# Editing an antibody Fv against a PepSY domain-containing protein

The target was a PepSY domain-containing protein from Actinomycetes, possibly a single domain of it: MFGRRAWEPAIATILLVHIKRVSSDGLTPTREWSADVTRADGSVRRAKIDEPRWVTDFWPPDAGAVVKVEVDPRTGAVRFDVKNDPQLSLRGQEKLRAEQFKRSLDD

The starting Fv, with its heavy chain (HC) and light chain (LC) each numbered sequentially, was: VH: QVELVQSGAEVKKPGESLKISCKGSGYTFTNYAIGWVRQAPGKGLEWMGEIQLSKSKIEYSPSFQGQVTISADKSISTAYLQWSSLKASDTAMYYCARDFLKRPALAYWGQGTLVTVSS VL: DIALTQPASVSGSPGQSITISCTGTSSDFGDNEFVSWYQQHPGKAPKLMIYEFSKRASGVSNRFSGSKSGNTASLTISGLQAEDEADYYCSSYIDDDEIWVFGGGTKLTVL

Predicted starting complex, target first:
């Protein structure tokens, strides 16, 4: 068994999002985010975050969003933590809205 | 039509260096990843690593980390697999393969490059 | 880390249906750990047959189908023909490690 990649959880405050390139058919944009990434030790570093490679249930965050990310401590690479942040997934957005509606009906 | 054309067969001796190539055509080269897959004689497929050309990001299988170098020249739409010092155990067929955009599959394959390393 | 286990060989007669399994070594496949299937005839490059567990690649006969249950993906070939005799490989992308892995391969013999 060889060594495994050890992603560390962190928080990203999204600053900007822009279109990096469009697919060869002209219909699928590739986005890039700039963010201030706060690691567990409290350090903050500005980083670029690329769109998740396999875009099946990804909800792209807007500027101003505070979302969960993961950092590779070896390389400094940053990726969105879609599985653990409902803000970053379509299924998660639907669940959050349903809970908000339910709470709005009761005390 | 998407096509991956690999460099020709190689016969080498242990200790020699080697760089084999995979040229992509019929698509925008920099939108995709090119992966390398080894198949030793009579054996199965082993993923060695890839270069994601949109990010210039290289990932290696743990089994091949430090054993080979993956690179590309975007100006000629060509990916490379390189050894600094070949071993007899490097004798194998080597395939390049391109992924789908946003889909986890190896959609297109080169014809393979046979590398034979013997004294 | 993750290994994909396939039977070493399977066999069937023309016209039969056969199934080749591909089993992960841990819990169910993760959200982004999709399985793809490749056919390889002797001396030829692999050809993508199925991706994302059950989607057929372009030009692939509807005799080929894929499915998933738990940590096992399956390739089913119906109406078996002589030209289906080949090696078959499953593969998965391991999201946390950001690598691909292949199963050991299955030799299909048509008797």
């Amino acid at each position: 068994m060889f060594g495994r990649r050890a992603w560390e959880p962190a928080i990203a405050t999204i600053l900007l999002v822009h279109i990096k390139r469009v697919s060869s058919d002209g219909l699928t944009p590739t986005r890039e985010w700039s963010a201030d990434v706060t690691r567990a030790d409290g350090s903050v570093r500005r980083a670029k975050i690329d769109e998740p490679r396999w875009v099946t249930d990804f909800w792209p965050p807007d500027a101003g969003a505070v979302v969960k990310v993961e950092v590779d401590p070896r390389t400094g690479a940053v990726r969105f933590d879609v599985k653990n942040d409902p803000q970053l997934s379509l299924r998660g957005q639907e669940k959050l809205r349903a809970e908000q509606f339910k709470r709005s009906l009761d005390d | 039509q998407v096509e991956l054309v690999q460099s020709g067969a190689e016969v080498k001796k242990p200790g020699e260096s080697l760089k084999i190539s995979c040229k992509g055509s019929g698509y925008t080269f920099t939108n995709y990843a090119i992966g390398w897959v080894r198949q030793a004689p009579g054996k199965g497929l082993e993923w060695m690593g890839e270069i994601q050309l949109s990010k210039s990001k290289i990932e290696y299988s743990p089994s091949f980390q430090g054993q080979v170098t993956i690179s590309a020249d975007k100006s000629i739409s060509t990916a490379y697999l390189q050894w600094s010092s070949l071993k007899a155990s490097d004798t194998a067929m080597y395939y390049c393969a391109r992924d789908f955009l946003k889909r986890p599959a190896l959609a297109y394959w080169g014809q393979g490059t046979l590398v034979t390393v013997s004294s | 880390d993750i290994a994909l286990t396939q039977p070493a060989s399977v066999s069937g007669s023309p016209g039969q249906s056969i199934t080749i399994s591909c089993t992960g070594t841990s819990s169910d496949f993760g959200d982004n750990e999709f399985v793809s299937w490749y056919q390889q005839h002797p001396g030829k490059a692999p050809k993508l047959m199925i991706y994302e567990f059950s989607k057929r690649a372009s030009g692939v006969s509807n005799r080929f189908s894929g499915s998933k249950s738990g940590n096992t993906a399956s390739l089913t070939i119906s109406g078996l023909q002589a030209e289906d005799e080949a090696d078959y490989y499953c593969s998965s992308y391991i999201d946390d490690d950001e690598i691909w892995v292949f199963g050991g391969g299955t030799k299909l013999t048509v008797l």

Every structure and binding effect described here was computed rather than measured.

## Trial 1

HC Ser54→Trp/Asp99→Gln with LC Tyr93→Gln was predicted to be severely damaging. Originally, HC Ser54 made a backbone hydrogen bond to target Lys20, HC Asp99 formed a salt bridge with target Arg53, and LC Tyr93 rested against target Trp54. The variant could not be placed reliably, so lost charge pairing and aromatic packing were only possible explanations.

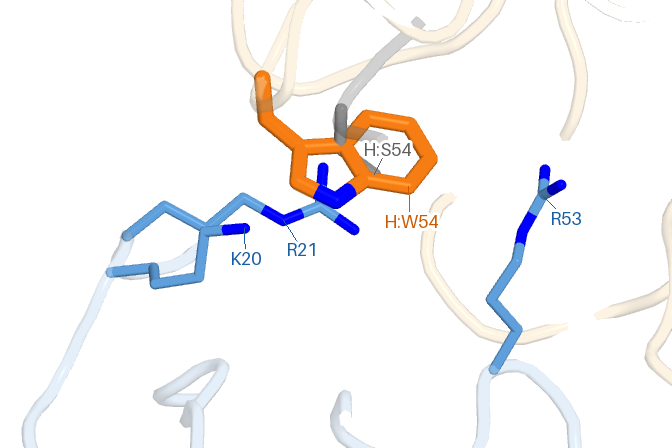
HC Ser54→Trp near target Lys20, Arg21 and Arg53, with the old side chain gray, the new one orange and target residues blue. In every panel, a dashed line is a polar contact in that particular model; the text counts only contacts that most of the models share.

## Trial 2

Predicted affinity was far lower with HC Glu50→Arg/Arg103→Ile and LC Tyr93→Ala. No dependable binding geometry emerged. HC Glu50 had paired with target Arg53, so reversing its charge plausibly caused repulsion. LC Tyr93 also gave up its ring beside target Trp54, which HC Arg103 had only grazed.

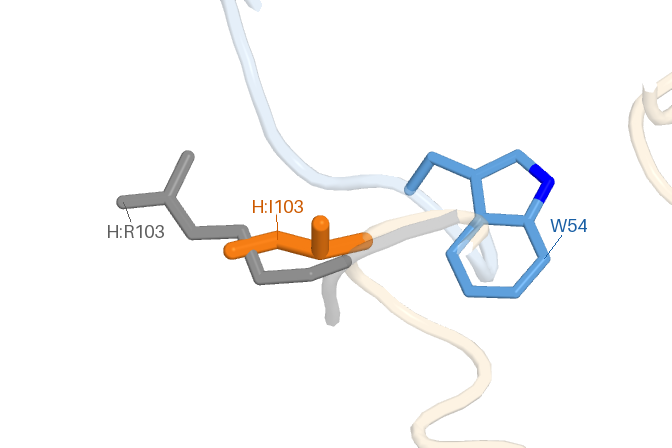
HC Arg103→Ile, overlaid on the earlier pose, beside target Trp54.

## Trial 3

HC Thr28→Asn/Asn31→Ser/Arg103→Trp was predicted to be tolerated, without displacing the starting design. HC Trp103 gained a backbone hydrogen bond to target Trp54 and leaned on target Thr56. HC Asn28 settled against target Ser24, while HC position 31 lost its faint contacts. The added interactions brought no clear net benefit.

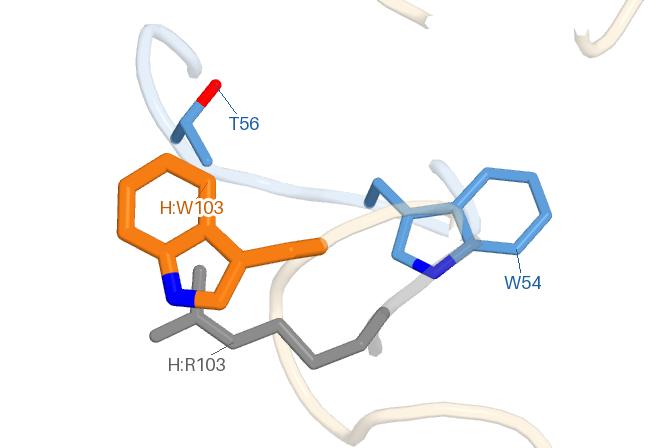
HC Arg103→Trp with target Trp54 and Thr56.

## Trial 4

HC Asp99→Tyr/Phe100→Val with LC Glu98→Asp was predicted to diminish binding. The new arrangement was uncertain. HC Phe100 had scarcely reached the target, but HC Asp99 had paired with target Arg53, and LC Glu98 with target Arg5 and Arg79. Removing one acid and shortening the other may have disrupted those salt bridges.

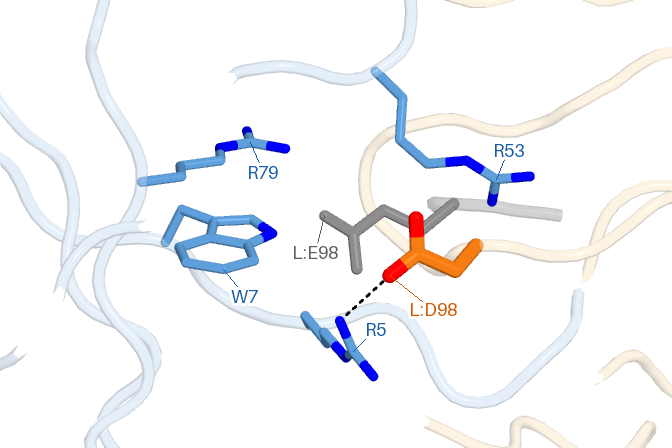
LC Glu98→Asp with target Arg5, Trp7, Arg53 and Arg79.

## Trial 5

A large drop in predicted affinity followed HC Arg103→Thr/Pro104→Leu with LC Asp96→Trp. HC Pro104 had lain against target Trp54, and LC Asp96 had paired with target Arg79 and Lys83. Losing proline's rigidity or crowding that basic patch could have hurt, but there was no trustworthy complex to inspect.

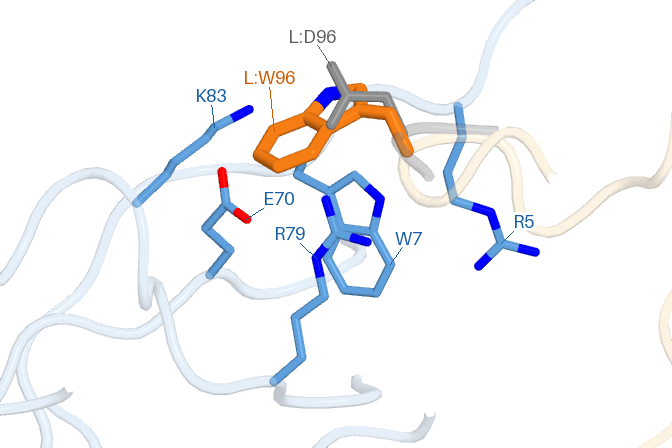
LC Asp96→Trp, superimposed on the earlier pose, near target Arg5, Trp7, Arg79 and Lys83.

## Trial 6

LC Asp95→Glu/Asp97→Asn/Glu98→Leu was predicted to be highly damaging. The original residues had engaged target Arg4, Arg5, Trp7 and Arg79. Although the variant's placement was unresolved, stripping negative charge from a loop facing arginines was a likely cause.

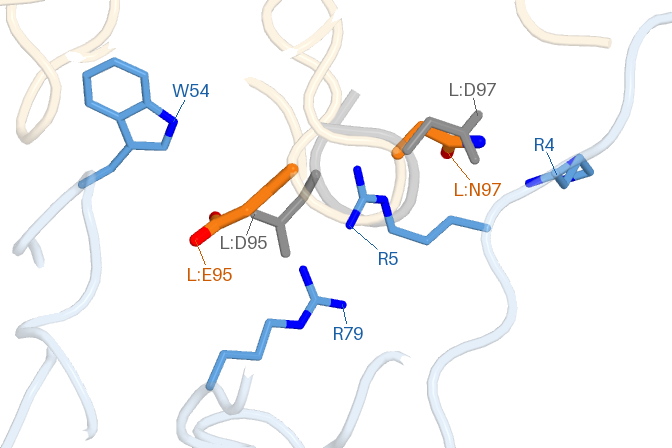
LC Asp95→Glu/Asp97→Asn, overlaid on the earlier pose, with target Arg4, Arg5, Trp54 and Arg79.

## Trial 7

With HC Asn31→Ser/Arg103→Lys and LC Phe53→Tyr, predicted affinity hardly moved, and the edits were dropped. These positions touched the target faintly or not at all, before and after. Elsewhere, HC Leu101 gained contact with target Thr28 while HC Pro62 left target Phe2.

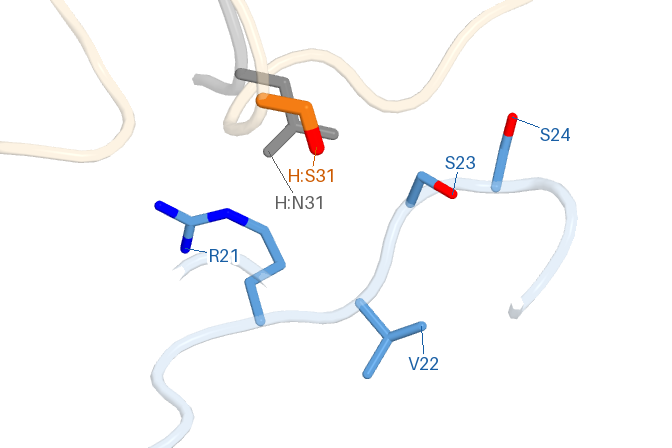
HC Asn31→Ser beside target Arg21, Val22, Ser23 and Ser24.

## Trial 8

LC Asp31→Trp/Asn32→Gln/Tyr93→Ile was predicted to diminish binding sharply. Of the replaced residues, only LC Tyr93 had held a steady contact, with target Trp54. Branched isoleucine may have substituted poorly for a flat ring, though without a reliable structure the other edits could not be cleared.

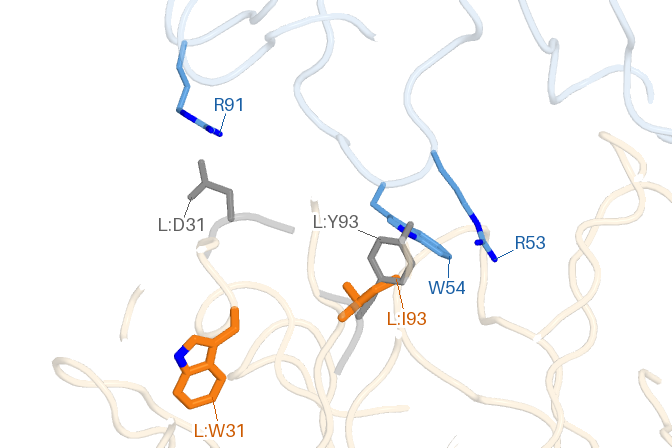
LC Asp31→Trp/Tyr93→Ile with target Arg53, Trp54 and Arg91.

## Trial 9

HC Thr30→Asn/Tyr32→Trp with LC Asn32→Ser was predicted to be neutral, so the start remained the best design so far. HC Thr30 had only brushed target Arg21, and none of the new residues made lasting contact. LC Asp28 gained a salt bridge to target Arg4, perhaps offsetting packing lost at target Phe2 and Trp54.

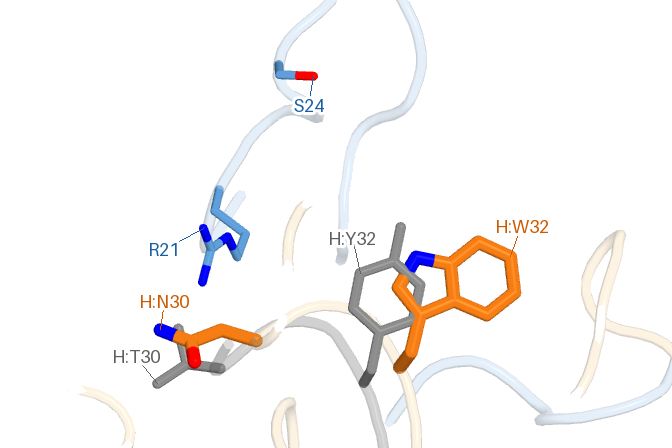
HC Thr30→Asn/Tyr32→Trp near target Arg21 and Ser24.

## Trial 10

HC Asn31→Asp/Arg103→Ser with LC Asp96→Asn was predicted to boost binding greatly, and became the best design so far. Where HC Asn31 in CDR-H1 had skimmed the surface, aspartate formed a salt bridge with target Arg21, packed against target Ser23 and hydrogen-bonded to target Ser24. It added a complementary charge with almost no change in size.

LC Asn96 gave up the salt bridges to target Arg79 and Lys83, kept the backbone hydrogen bond to target Trp7 and added a bond to the backbone of target Arg5. HC position 103 stayed marginal. HC Asp31 offered the most direct explanation, but no variant isolated it.

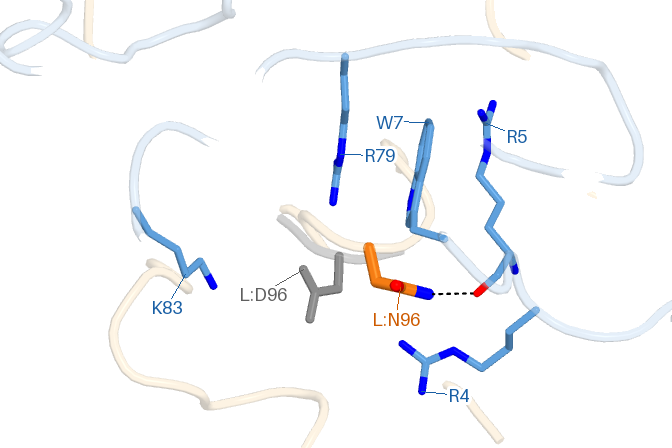
LC Asp96→Asn with target Arg4, Arg5, Trp7, Arg79 and Lys83.

## Trial 11

Predicted affinity was higher with HC Lys55→Tyr/Phe100→Ser/Leu101→Tyr, and these edits were also carried forward. HC Lys55 in CDR-H2 had touched target Glu51 and bonded to its backbone. Tyrosine kept that bond, added another to the backbone of target Arg31, and lay against target Thr30 and Asp50.

In CDR-H3, HC Tyr101 turned a glancing contact with target Thr28 into packing, while HC Ser100 lost a backbone hydrogen bond to target Trp54. The tyrosines, with broad rings and polar tips, may together have outweighed that loss.

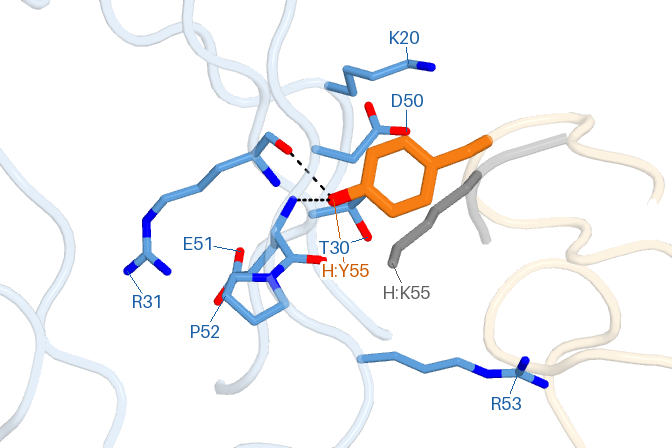
HC Lys55→Tyr among target Thr30, Arg31, Asp50 and Glu51.

## Trial 12

Against the new best design so far, HC Tyr55→Asp with LC Asn96→Asp/Glu98→Asp was predicted to be very damaging. HC Asp55 paired with target Lys20, but lost the tyrosine's contacts and sat near target Asp50, probably repelling it. LC Asp96 regained target Arg79 as the shorter LC Asp98 lost it, along with target Trp7. Salt bridges to target Arg4 also disappeared.

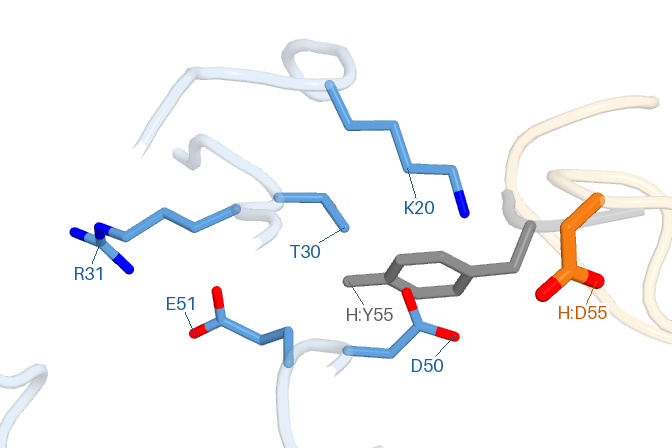
HC Tyr55→Asp with target Lys20, Thr30, Arg31, Asp50 and Glu51.

## Trial 13

LC Asn32→Asp/Asn96→Asp/Glu98→Asp lowered predicted affinity. LC position 32 remained peripheral. LC Asp98 again kept target Arg5 but lost target Arg79 and Trp7, suggesting that glutamate's extra reach mattered. LC Asp96 contacted both of those residues, yet neither this nor gains elsewhere appeared to compensate.

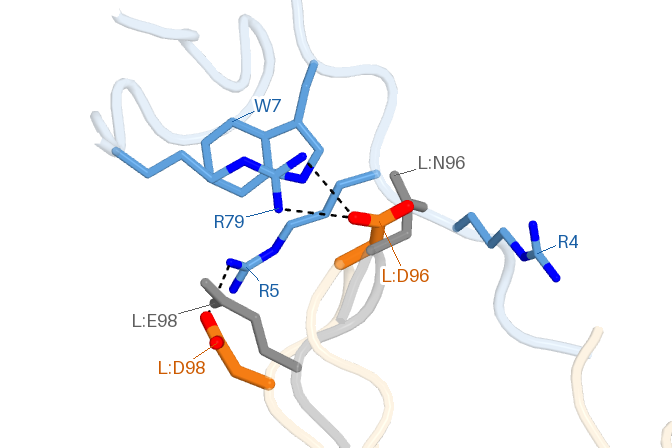
LC Asn96→Asp/Glu98→Asp beside target Arg4, Arg5, Trp7 and Arg79.

## Trial 14

HC Ala33→Val/Ser54→Tyr/Pro104→His was predicted to diminish binding. HC Val33 packed against target Arg53, and HC Tyr54 hydrogen-bonded to that arginine, giving up serine's backbone bond to target Arg21. HC His104 retained target Trp54 and reached target Thr56. These contacts did not clearly explain the decline.

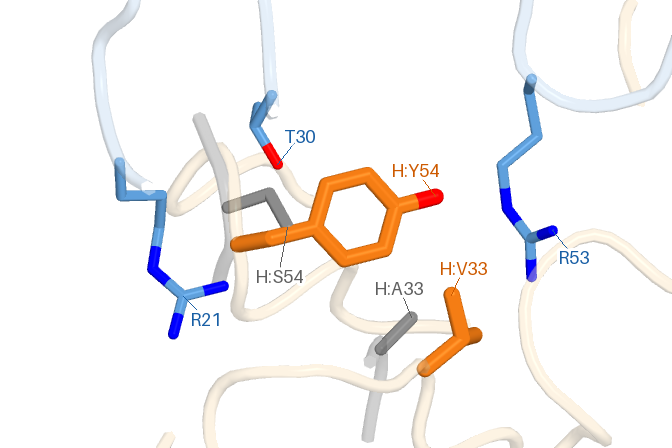
HC Ala33→Val/Ser54→Tyr near target Arg21, Thr30 and Arg53.

## Trial 15

Predicted affinity was lower after HC Gln52→Arg/Ser54→Asp/Tyr55→Asp. HC Asp54 formed a salt bridge with target Arg21, but HC Arg52 brought positive charge beside target Arg53, and HC Asp55 again faced target Asp50. Repulsion and the missing tyrosine probably cost more than the new pairing supplied.

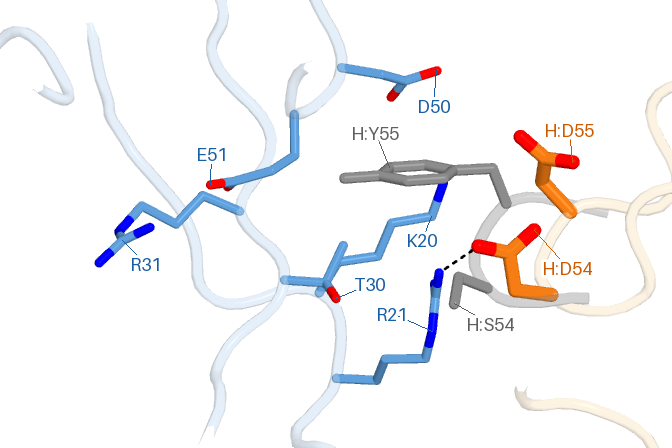
HC Ser54→Asp/Tyr55→Asp with target Lys20, Arg21, Thr30 and Asp50.

## Trial 16

HC Asp31→Glu/Glu59→Arg/Tyr101→Leu was predicted to be tolerated, but was not kept. HC Glu31 preserved the salt bridge to target Arg21. HC Arg59 lost target Arg5 and approached the like-charged target Arg53, while HC Leu101 let go of target Thr28. New contacts, including a salt bridge from HC Lys57 to target Asp50, may have balanced these costs.

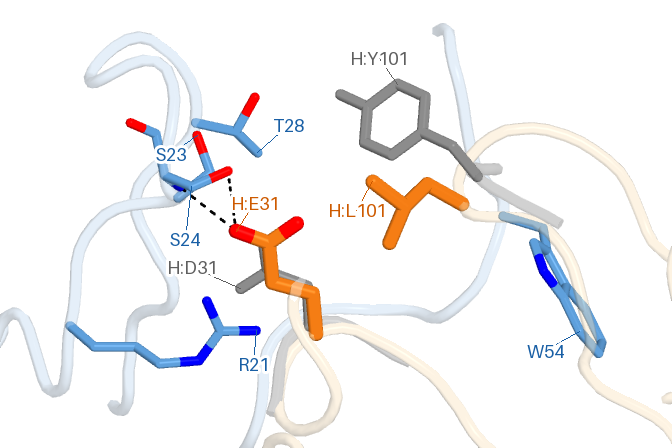
HC Asp31→Glu/Tyr101→Leu with target Arg21, Ser23, Ser24, Thr28 and Trp54.

## Trial 17

HC Thr30→Ile with LC Asn32→Val/Tyr93→Pro gave far lower predicted affinity. No convincing complex was obtained. The first two positions had been marginal, whereas proline removed the ring beside target Trp54 and may have distorted CDR-L3.

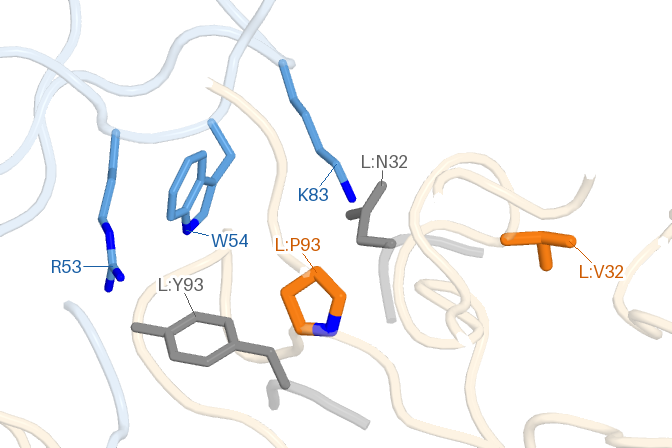
LC Asn32→Val/Tyr93→Pro near target Arg53, Trp54 and Lys83.

## The final design and the target's preferences

The overall best design came from trial 11 and carried HC Asn31→Asp/Lys55→Tyr/Phe100→Ser/Leu101→Tyr/Arg103→Ser with LC Asp96→Asn. Its predicted binding was far better than the start's, with moderate confidence in the modelled interface.

Its sequence was: VH: QVELVQSGAEVKKPGESLKISCKGSGYTFTDYAIGWVRQAPGKGLEWMGEIQLSYSKIEYSPSFQGQVTISADKSISTAYLQWSSLKASDTAMYYCARDSYKSPALAYWGQGTLVTVSS VL: DIALTQPASVSGSPGQSITISCTGTSSDFGDNEFVSWYQQHPGKAPKLMIYEFSKRASGVSNRFSGSKSGNTASLTISGLQAEDEADYYCSSYIDNDEIWVFGGGTKLTVL

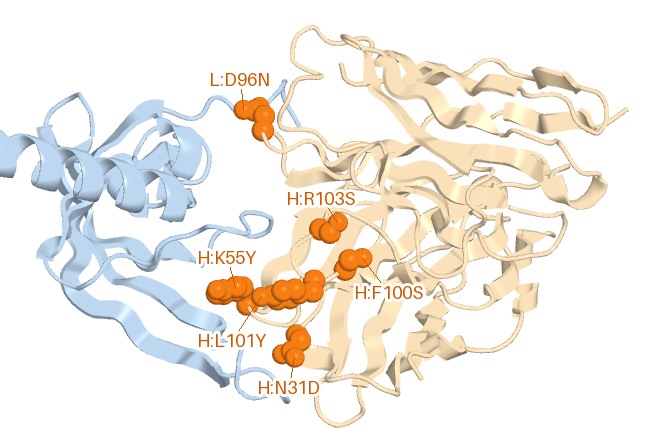
The final complex, with the target pale blue, the binder pale orange and side chains differing from the start as orange spheres.

Because edits came in groups, preferences at single positions remained inferences. The predictions favored acids facing the target's arginines: aspartate or glutamate at HC 31 for target Arg21, HC Glu50 and Asp99 for target Arg53, and LC Asp95, Asp97 and Glu98 for target Arg4, Arg5 and Arg79. Neutral asparagine sufficed at LC 96.

They also favored rings around target Trp54, supplied by LC Tyr93, LC Trp100 and HC Pro104, and a tyrosine at HC 55 that combined packing with hydrogen bonds to the target's backbone. HC 103 accepted varied side chains.

The changes to avoid, by these predictions, were replacing LC Tyr93 or HC Pro104, shortening LC Glu98, removing the acids paired with target Arg53, and placing an acid at HC 55 beside target Asp50.